# Substitutions in a minibinder against a Stenotrophomonas LprI-like protein

The target was a lysozyme inhibitor LprI-like N-terminal domain-containing protein from Stenotrophomonas, possibly represented here by a single domain.

Target sequence: MSRFVLLSAPLLLGLALPSLAQQPACNVDGSQLEMNQCAFEDLGRADAELNTAYKQILGSMKGQPVAAERLKTAQRLWVQLRDADLAAQFPLAEGQSAQVEYGSIYLLEYATAQAELTRQRTAYLRAHFLADVSR

Starting binder sequence: DDDDDDDDDDEELYEELFFLIFQIYQAYNDFYYEDDDESREEFLEILQENAEAIMDILVKLAQ

In silico complex, binder last:
């Protein structure tokens, strides 16, 4: 019954973002810290786009429990694949620190790669479940 | 005074802070789509552990 935990993630990012938003917009050509912030904000937008598409498709499947269940299964598997692909791109042995192994560029590159994978998934979902422009 | 050390140490602390926040974000994102007890428990564990580390960093930055 308590679904408000799922609403907390945007609020956590929002709490951090208001503190930073009292400064100029994130600087894509700035310091490493500023570029990391831009990558985080971009990933947040990519995730919001995916979540919007995913919820819209599930909503169109009311009365179609098999279709909805198959989509939920596919999305869970995709999340696992996404994380595995990122782990393959940025391998870490158990107990290793990403900062020690990759330095300050790690968060920028990881978040950028994740945003790209996320947008590819959104495009797939839209093309196959929301594309009413074609047939 | 300690002004000479602030630039390098603070930058490293901010980078660590971003890593800890990103780990929480990722765990929540995984829980959102997995939507099961196992992923929820993993998210809560990471949140608790990283919140302690975040507090330690914030104390250092306030000094």
């Amino acid at each position: 019954m308590s679904r408000f935990v799922l609403l907390s993630a945007p609020l956590l990012l929002g709490l951090a973002l208001p503190s930073l938003a009292q400064q100029p917009a994130c600087n894509v050509d700035g310091s490493q810290l500023e570029m990391n912030q831009c990558a985080f904000e971009d990933l947040g937008r990519a995730d919001a786009e995916l979540n919007t598409a995913y919820k819209q498709i599930l909503g169109s499947m009311k009365g179609q429990p098999v279709a909805a269940e198959r989509l939920k299964t596919a999305q869970r598997l995709w999340v696992q694949l996404r994380d595995a692909d990122l782990a393959a791109q940025f391998p870490l042995a158990e107990g290793q620190s990403a900062q020690v192994e990759y330095g300050s560029i790690y968060l920028l590159e990881y978040a950028t790669a994740q945003a790209e994978l996320t947008r590819q998934r959104t495009a797939y979902l839209r093309a196959h479940f929301l594309a009413d422009v074609s047939r | 005074d300690d002004d000479d050390d602030d630039d390098d140490d603070d930058e490293e602390l901010y980078e660590e802070l971003f890593f800890l926040i990103f780990q929480i974000y990722q765990a929540y994102n995984d829980f959102y789509y997995e939507d099961d007890d196992e992923s929820r428990e993993e998210f809560l564990e990471i949140l608790q552990e990283n919140a302690e580390a975040i507090m330690d960093i914030l104390v250092k930055l306030a000094q």

All structures and binding effects described here were computed, not measured in a laboratory.

## Variant 1

With glutamate in place of the binder's Asp7, predicted binding was essentially unchanged. The substitution lengthened an acidic side chain at the start of the first helix. Neither version docked convincingly, and the starting design remained the running best.

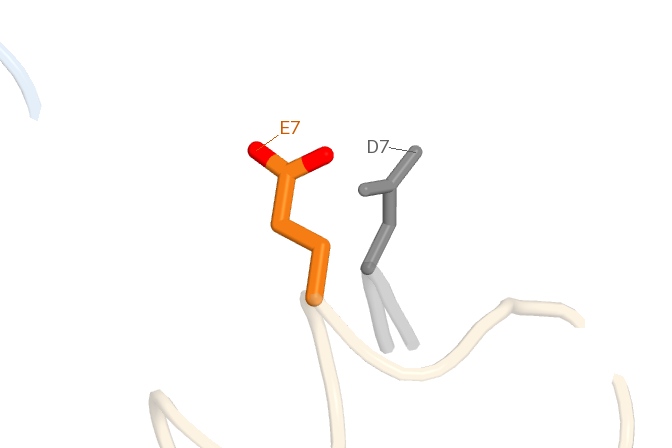
Glutamate (orange) in place of Asp7 (gray), with no target residue (blue in the close-ups) near enough to be drawn. Here and below, any dashes link polar atoms that lie close in one sampled model; a bond that most other predictions lack is treated as absent in the text.

## Variant 2

When the binder took on phenylalanine in place of Tyr32 and threonine in place of Glu34, its engagement was likely preserved. A pose did emerge, with Phe32 against the target's Asn51 and Lys55 and Thr34 against its Arg76, but it brought no clear advantage, and the pair was not kept.

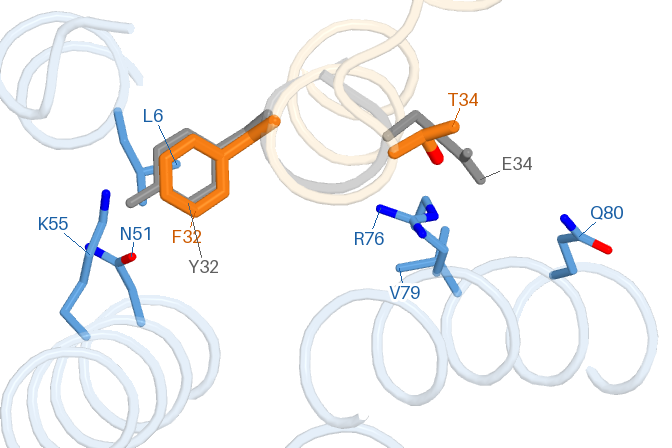
Phenylalanine in place of Tyr32 and threonine in place of Glu34, near target Asn51, Lys55 and Arg76.

## Variant 3

The prediction for tyrosine in place of Phe19 and lysine in place of Phe22 was a loss. Both made the first helix more polar, perhaps spoiling a hydrophobic binding face, but without a reliable pose no contact could be blamed.

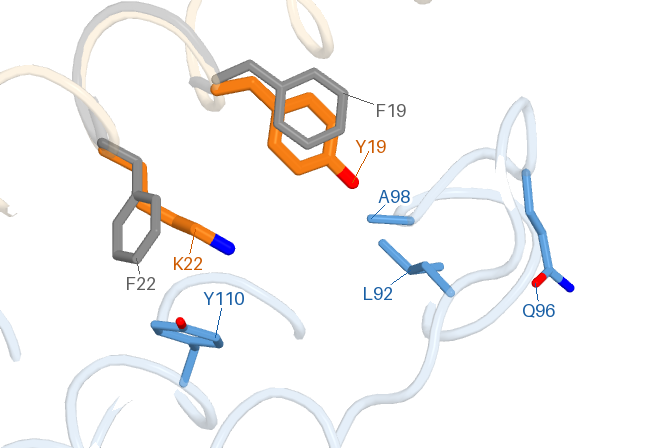
Tyrosine in place of Phe19 and lysine in place of Phe22, near target Ala98 and Tyr110, with the old binder superposed on the new pose.

## Variant 4

Modelled binding with leucine in place of Phe31 and alanine in place of Glu34 resembled that of the running best. Removing a ring and a charge left the binder's placement uncertain, and neither change was retained.

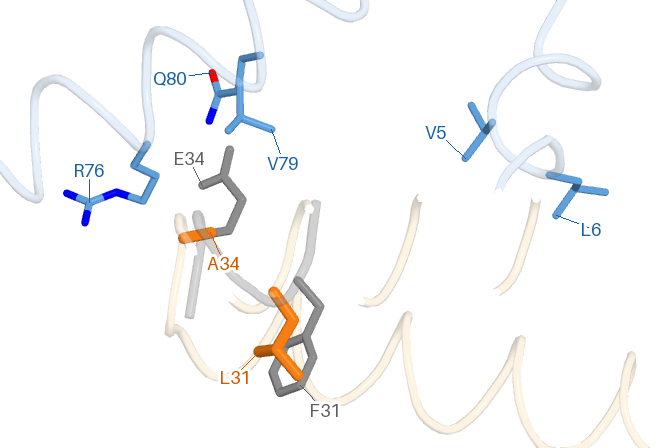
Leucine in place of Phe31 and alanine in place of Glu34, near target Val5, Leu6, Arg76 and Gln80.

## Variant 5

Tryptophan in place of Tyr25, with phenylalanine in place of Tyr28, was predicted to reduce affinity. Both positions stayed aromatic but lost their hydroxyls, and position 25 grew bulkier. The docking was too uncertain to show which difference mattered.

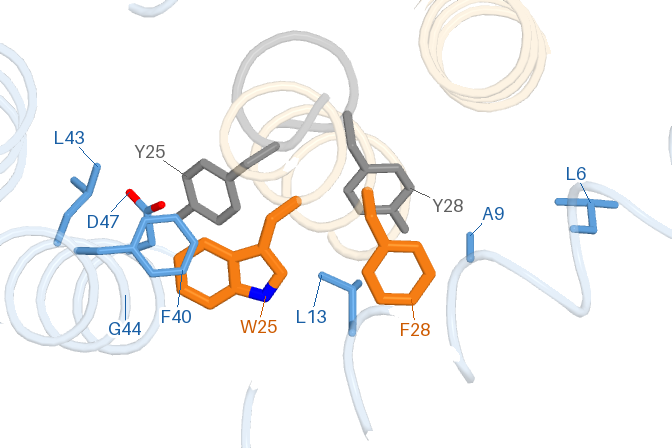
Tryptophan in place of Tyr25 and phenylalanine in place of Tyr28, near target Leu6, Phe40, Leu43 and Asp47.

## Variant 6

With tryptophan in place of Tyr33, the predicted interface was far better than that of the running best. The binder now settled into a well-defined pose, with Trp33, late in its first helix, resting against the target's Leu50, Tyr54, Gln75 and Val79. The broader indole probably covered this largely hydrophobic patch more fully than tyrosine could, anchoring the helix. This variant became the running best.

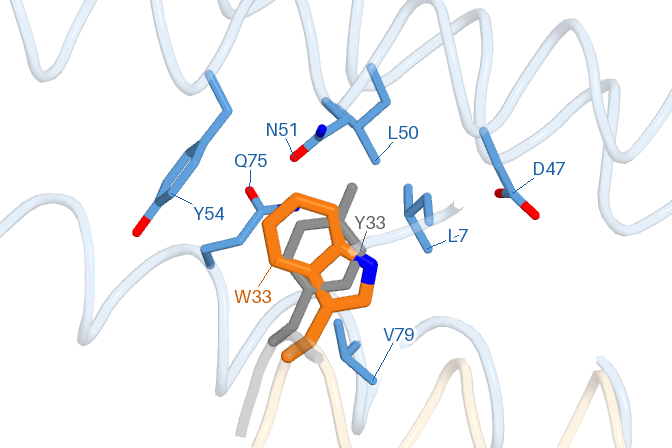
Tryptophan in place of Tyr33, with target Leu50, Tyr54, Gln75 and Val79.

## Variant 7

With valine in place of Phe22, binding probably deteriorated sharply. From the middle of the binder's helix, the phenyl ring had reached the target's Phe40, Leu107, Tyr110 and Ala111. Valine retained only Phe40 and Leu107, and a shift of the binder's Phe19 from target Ala98 to Leu107 did not compensate. The short, branched side chain apparently left this pocket underfilled.

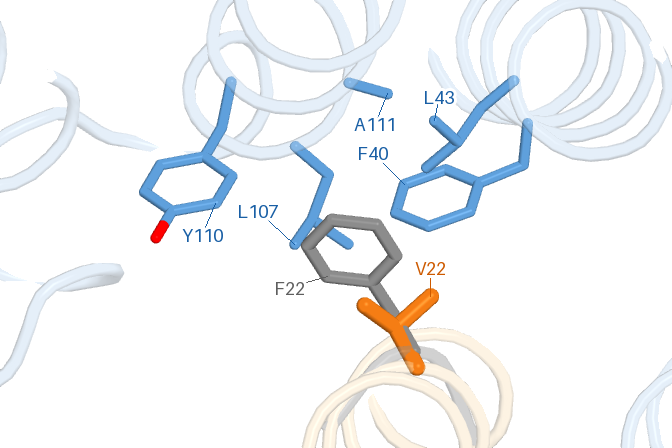
Valine in place of Phe22, with target Phe40, Leu107, Tyr110 and Ala111.

## Variant 8

When the binder took on valine in place of Tyr32, its predicted engagement was severely impaired. Tyrosine had both lain against and hydrogen-bonded to the target's Asn51, whereas valine merely grazed target Phe4. The binder's Tyr28 also lost its packing and backbone hydrogen bond with target Val5. Valine seemed too short to reach Asn51, and it is also a poorer helix former.

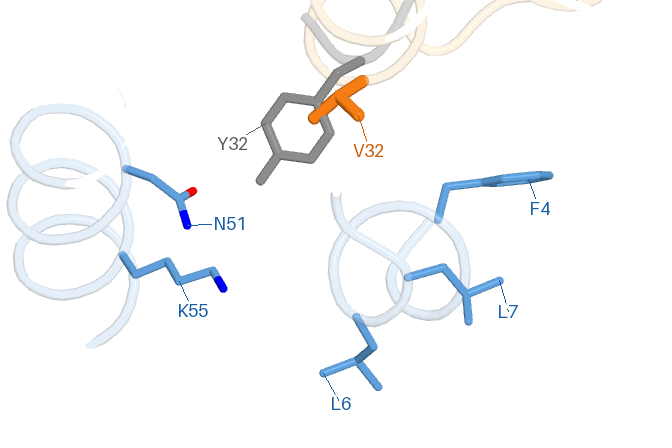
Valine in place of Tyr32, near target Phe4 and Asn51.

## Variant 9

The prediction for tryptophan in place of Phe22 and methionine in place of Tyr28 was a large loss. Trp22 kept the target's Phe40, Leu107 and Tyr110 but traded Ala111 for Tyr106, while Met28 gave up the tyrosine's hold on target Val5 and Leu6. The binder's Phe18 also left target Asn36, and its Asn29 lost a hydrogen bond to target Asp47. An oversized ring may have disturbed the seating of the helix, though the substitutions could not be separated.

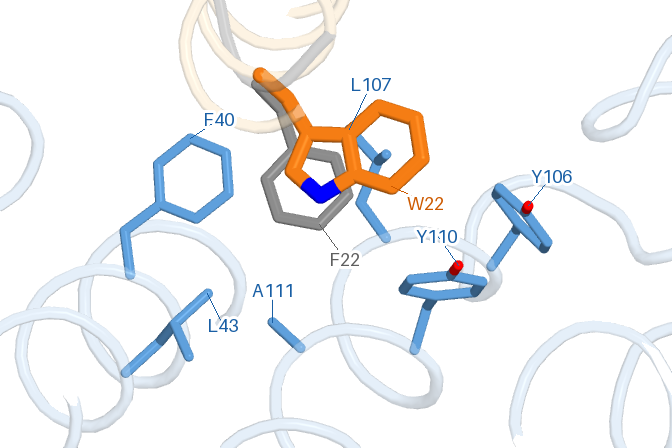
Tryptophan in place of Phe22, with target Phe40, Tyr106, Leu107, Tyr110 and Ala111.

## Variant 10

Modelled binding with lysine in place of Glu15 and asparagine in place of Asp30 trailed far behind that of the running best. Glu15 had only skimmed the target, and Lys15 lay against its Gln32 and Ser104. Asn30 escaped the aspartate's repulsion from target Asp83 but surrendered the salt bridge to target Arg82, leaving only glancing contacts. Tyr28 of the binder also released target Val5. The lost bridge was a plausible cost, but the charge reversal at 15 could equally have contributed.

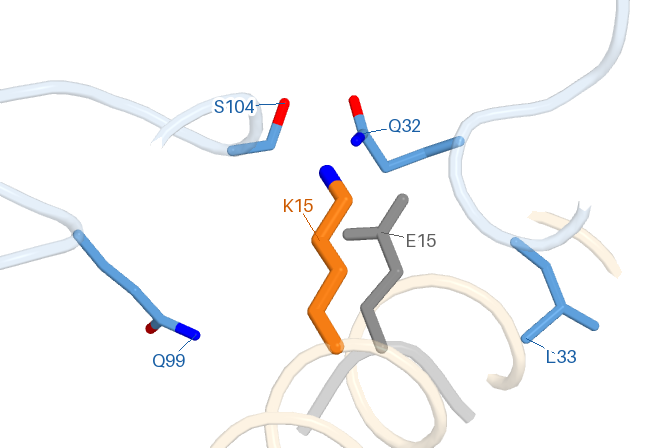
Lysine in place of Glu15, near target Gln32, Leu33, Gln99 and Ser104.

## Variant 11

Glutamate in place of Tyr32 was predicted to reduce affinity greatly. The tyrosine's contacts with the target's Asn51 gave way to a complex with no dependable pose. Glutamate can accept hydrogen bonds, but a flexible, charged side chain was apparently no substitute for a flat ring here.

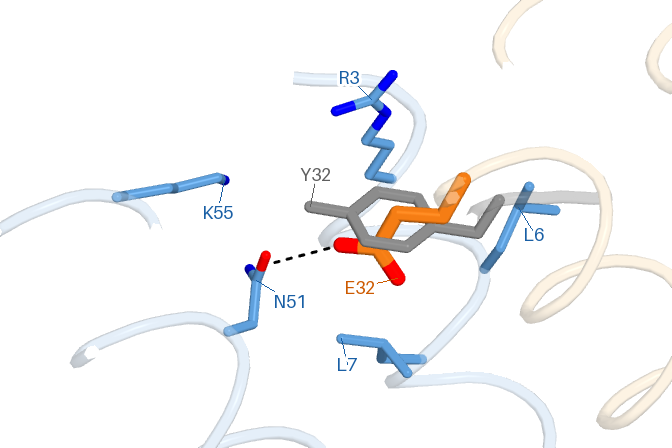
Glutamate in place of Tyr32, near target Asn51 and Lys55.

## Variant 12

With phenylalanine in place of Trp33 and proline in place of Asp35, the predicted interface was far worse. Asp35, in the loop after the helix, had made no lasting contact, whereas Trp33 had covered the target's Leu50, Tyr54, Gln75 and Val79. The pose became uncertain, as it had been with tyrosine at 33. That suggested the smaller ring was inadequate, although proline may also have strained the loop.

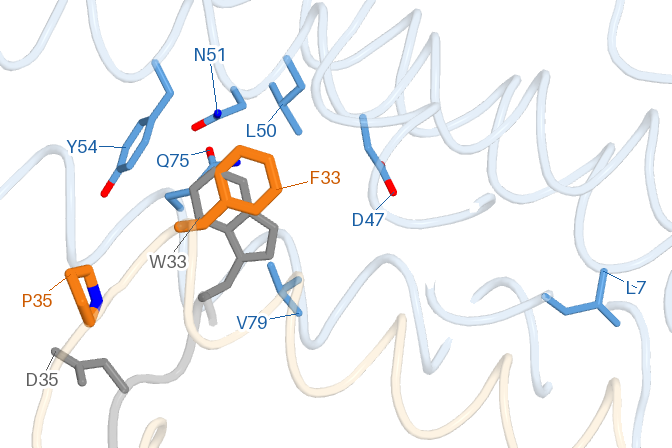
Phenylalanine in place of Trp33 and proline in place of Asp35, near target Leu50, Tyr54, Gln75 and Val79.

## Variant 13

With aspartate in place of Tyr14 and arginine in place of Asp35, binding probably deteriorated badly. Asp14 still touched the target's Leu33 but lost the tyrosine's contact with target Leu20, and Arg35 only brushed target Phe4. The binder's Phe19 and Tyr28 also slipped off target Ala98 and Val5, respectively. A short carboxylate is a poor partner for leucine, which may explain part of the loss.

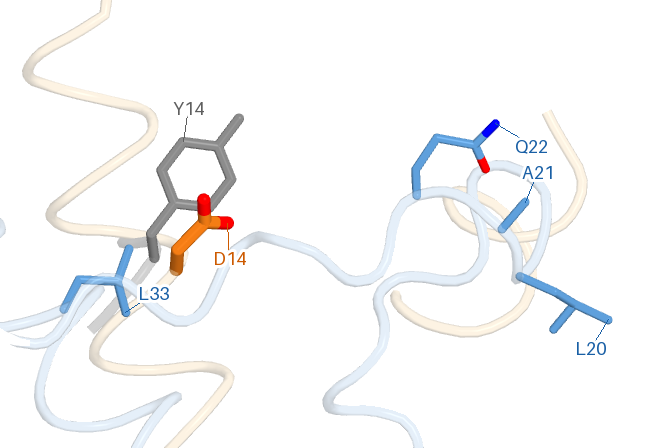
Aspartate in place of Tyr14, near target Leu20 and Leu33.

## Variant 14

When the binder took on methionine in place of both Phe19 and Glu34, its engagement was likely enhanced. Phe19 had touched the target's Ala98, Gln99 and Tyr106, while Met19 settled on Tyr106 and Leu107. Met34 exchanged a hydrogen bond to target Gln80 for packing along Arg76, Val79 and Gln80, and the binder's Phe22 gained target Leu43. Flexible, nonpolar side chains may have fitted these surfaces better, though neither could be credited alone.

The binder's Tyr28 lost target Val5 here too, so that contact appeared dispensable. Both methionines were carried into the new running best.

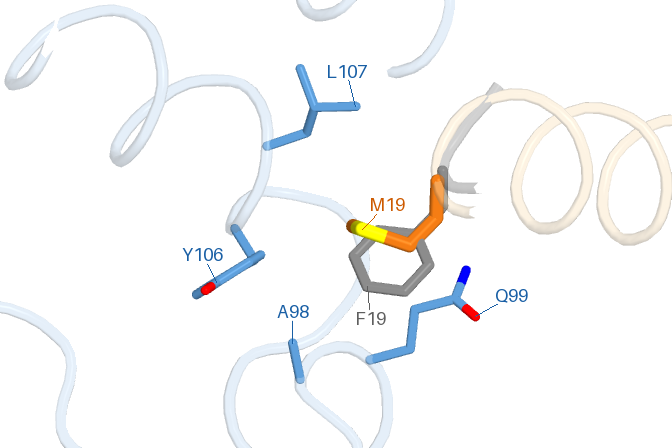
Methionine in place of Phe19, near target Ala98, Gln99, Tyr106 and Leu107.

## Variant 15

The prediction for tryptophan in place of Asp10 and asparagine in place of Tyr32 was a heavy loss. Asp10 had no persistent target contact, whereas Tyr32 had engaged the target's Asn51, and the variant no longer docked reliably. This fitted the earlier cost of removing the ring at 32, though Trp10 may have shared the blame.

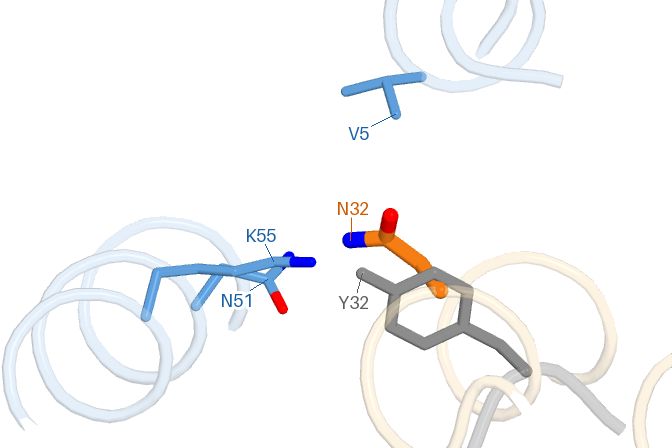
Asparagine in place of Tyr32, near target Val5, Asn51 and Lys55.

## Variant 16

Modelled binding with phenylalanine in place of Tyr25 and glutamate in place of Asn29 fell far short of the running best. Both original residues had hydrogen-bonded to the target's Asp47. Phe25 lacked the necessary hydroxyl, and Glu29 put a negative charge beside that aspartate, despite forming a salt bridge to target Arg82 and a hydrogen bond to Gln114.

The pose shifted: Phe25 left the target's Phe40 and Leu43 for Leu13, and the binder's Phe18 and Met34 lost target Gln37 and Val79, respectively. Stripping Asp47 of these donors while crowding it with like charge was the likely cause.

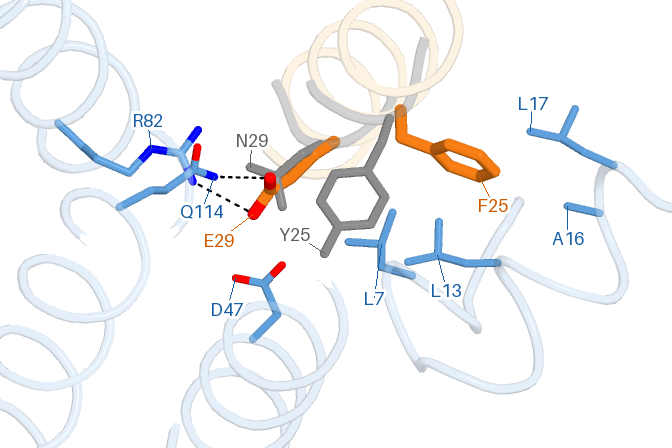
Phenylalanine in place of Tyr25 and glutamate in place of Asn29, near target Leu13, Asp47, Arg82 and Gln114.

## Variant 17

Phenylalanine in place of Tyr32 was predicted to preserve affinity. The ring still lay on the target's Asn51 without the hydrogen bond, and the binder's Ile21 picked up target Leu17. Set beside the valine and glutamate results, this suggested that the ring mattered more than its hydroxyl. The running best kept tyrosine.

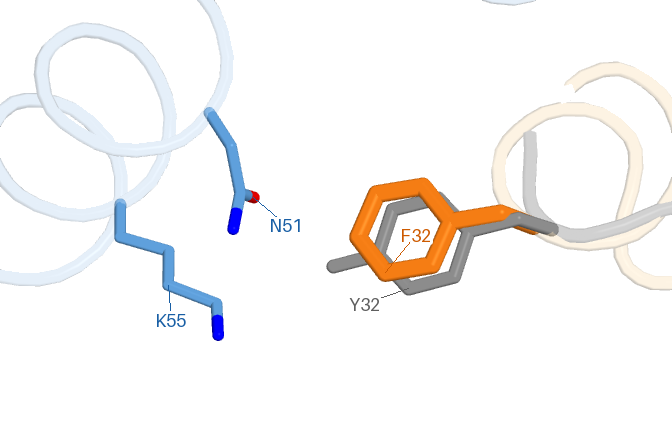
Phenylalanine in place of Tyr32, beside target Asn51 and Lys55.

## Variant 18

With lysine in place of Tyr14 and leucine in place of Phe18, the predicted interface was better than that of the running best. Lys14 stayed on the target's Leu33, presumably through the long aliphatic stem that aspartate had lacked. Leu18 kept the phenylalanine's contacts with target Leu33, Asn36, Gln37, Phe40 and Leu107.

What was new lay a helical turn before Lys14, where the binder's Glu11 hydrogen-bonded to target Ser31 and rested on Leu33. Slimmer side chains may have let this end of the helix sit closer. Both substitutions were carried forward.

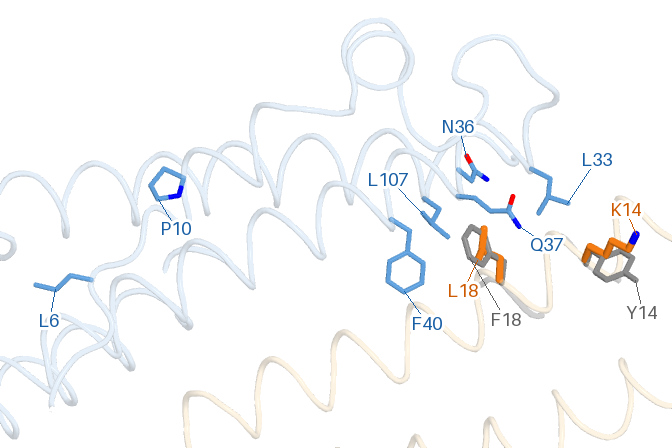
Lysine in place of Tyr14 and leucine in place of Phe18, with target Leu33, Asn36, Gln37, Phe40 and Leu107.

## Variant 19

With lysine in place of Asp30 and phenylalanine in place of Tyr32, binding probably stayed about the same. Asp30 had paired with the target's Arg82 while sitting close to its Asp83; Lys30 instead paired with Asp83 and leaned on target Val79. Phe32 again lay on target Asn51, and the binder's Glu11 lost its packing on target Leu33. One salt bridge apparently stood in for the other, and the running best was unchanged.

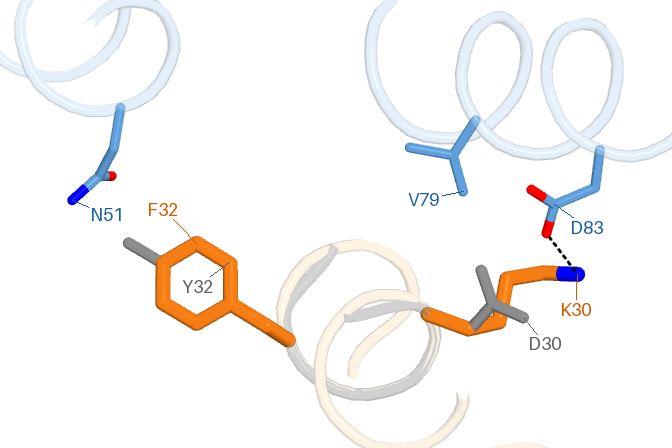
Lysine in place of Asp30 and phenylalanine in place of Tyr32, with target Asn51, Val79 and Asp83 and the old binder superposed on the new pose.

## The final design and what the target favored

The best design overall was variant 18, carrying Lys14, Leu18, Met19, Trp33 and Met34. It had a confidently modelled interface and was predicted to bind far better than the start.

Final binder sequence: DDDDDDDDDDEELKEELLMLIFQIYQAYNDFYWMDDDESREEFLEILQENAEAIMDILVKLAQ

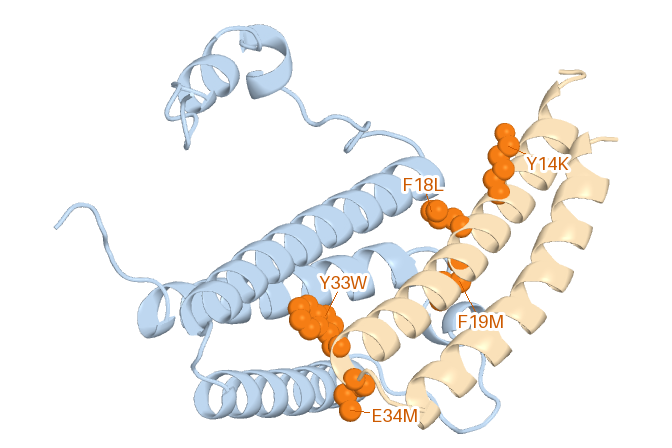
The final complex, with the target in pale blue, the binder in pale orange and the side chains that differ from the start as orange spheres.

The predictions favored one long helix with two aromatic anchors: tryptophan at 33, on the target's Leu50, Tyr54, Gln75 and Val79, and phenylalanine at 22, among its Phe40, Leu43, Leu107, Tyr110 and Ala111. Position 32 needed a ring, tyrosine or phenylalanine, against target Asn51.

Between the anchors, the models favored neutral hydrogen-bond donors, Tyr25 and Asn29, facing the target's Asp47. Position 30 accepted either charge, pairing with target Arg82 or Asp83. On the flanks, side chains with aliphatic surface did well, though they were introduced only in pairs: Lys14 and Leu18 by target Leu33, Met19 by Tyr106 and Leu107, and Met34 by Val79.

The predictions argued most clearly against shrinking position 22 or removing the ring at 32. On the weaker evidence of paired substitutions, they also disfavored tryptophan or lysine at 22, a smaller ring at 33, aspartate at 14, an uncharged residue at 30 and an acid facing the target's Asp47.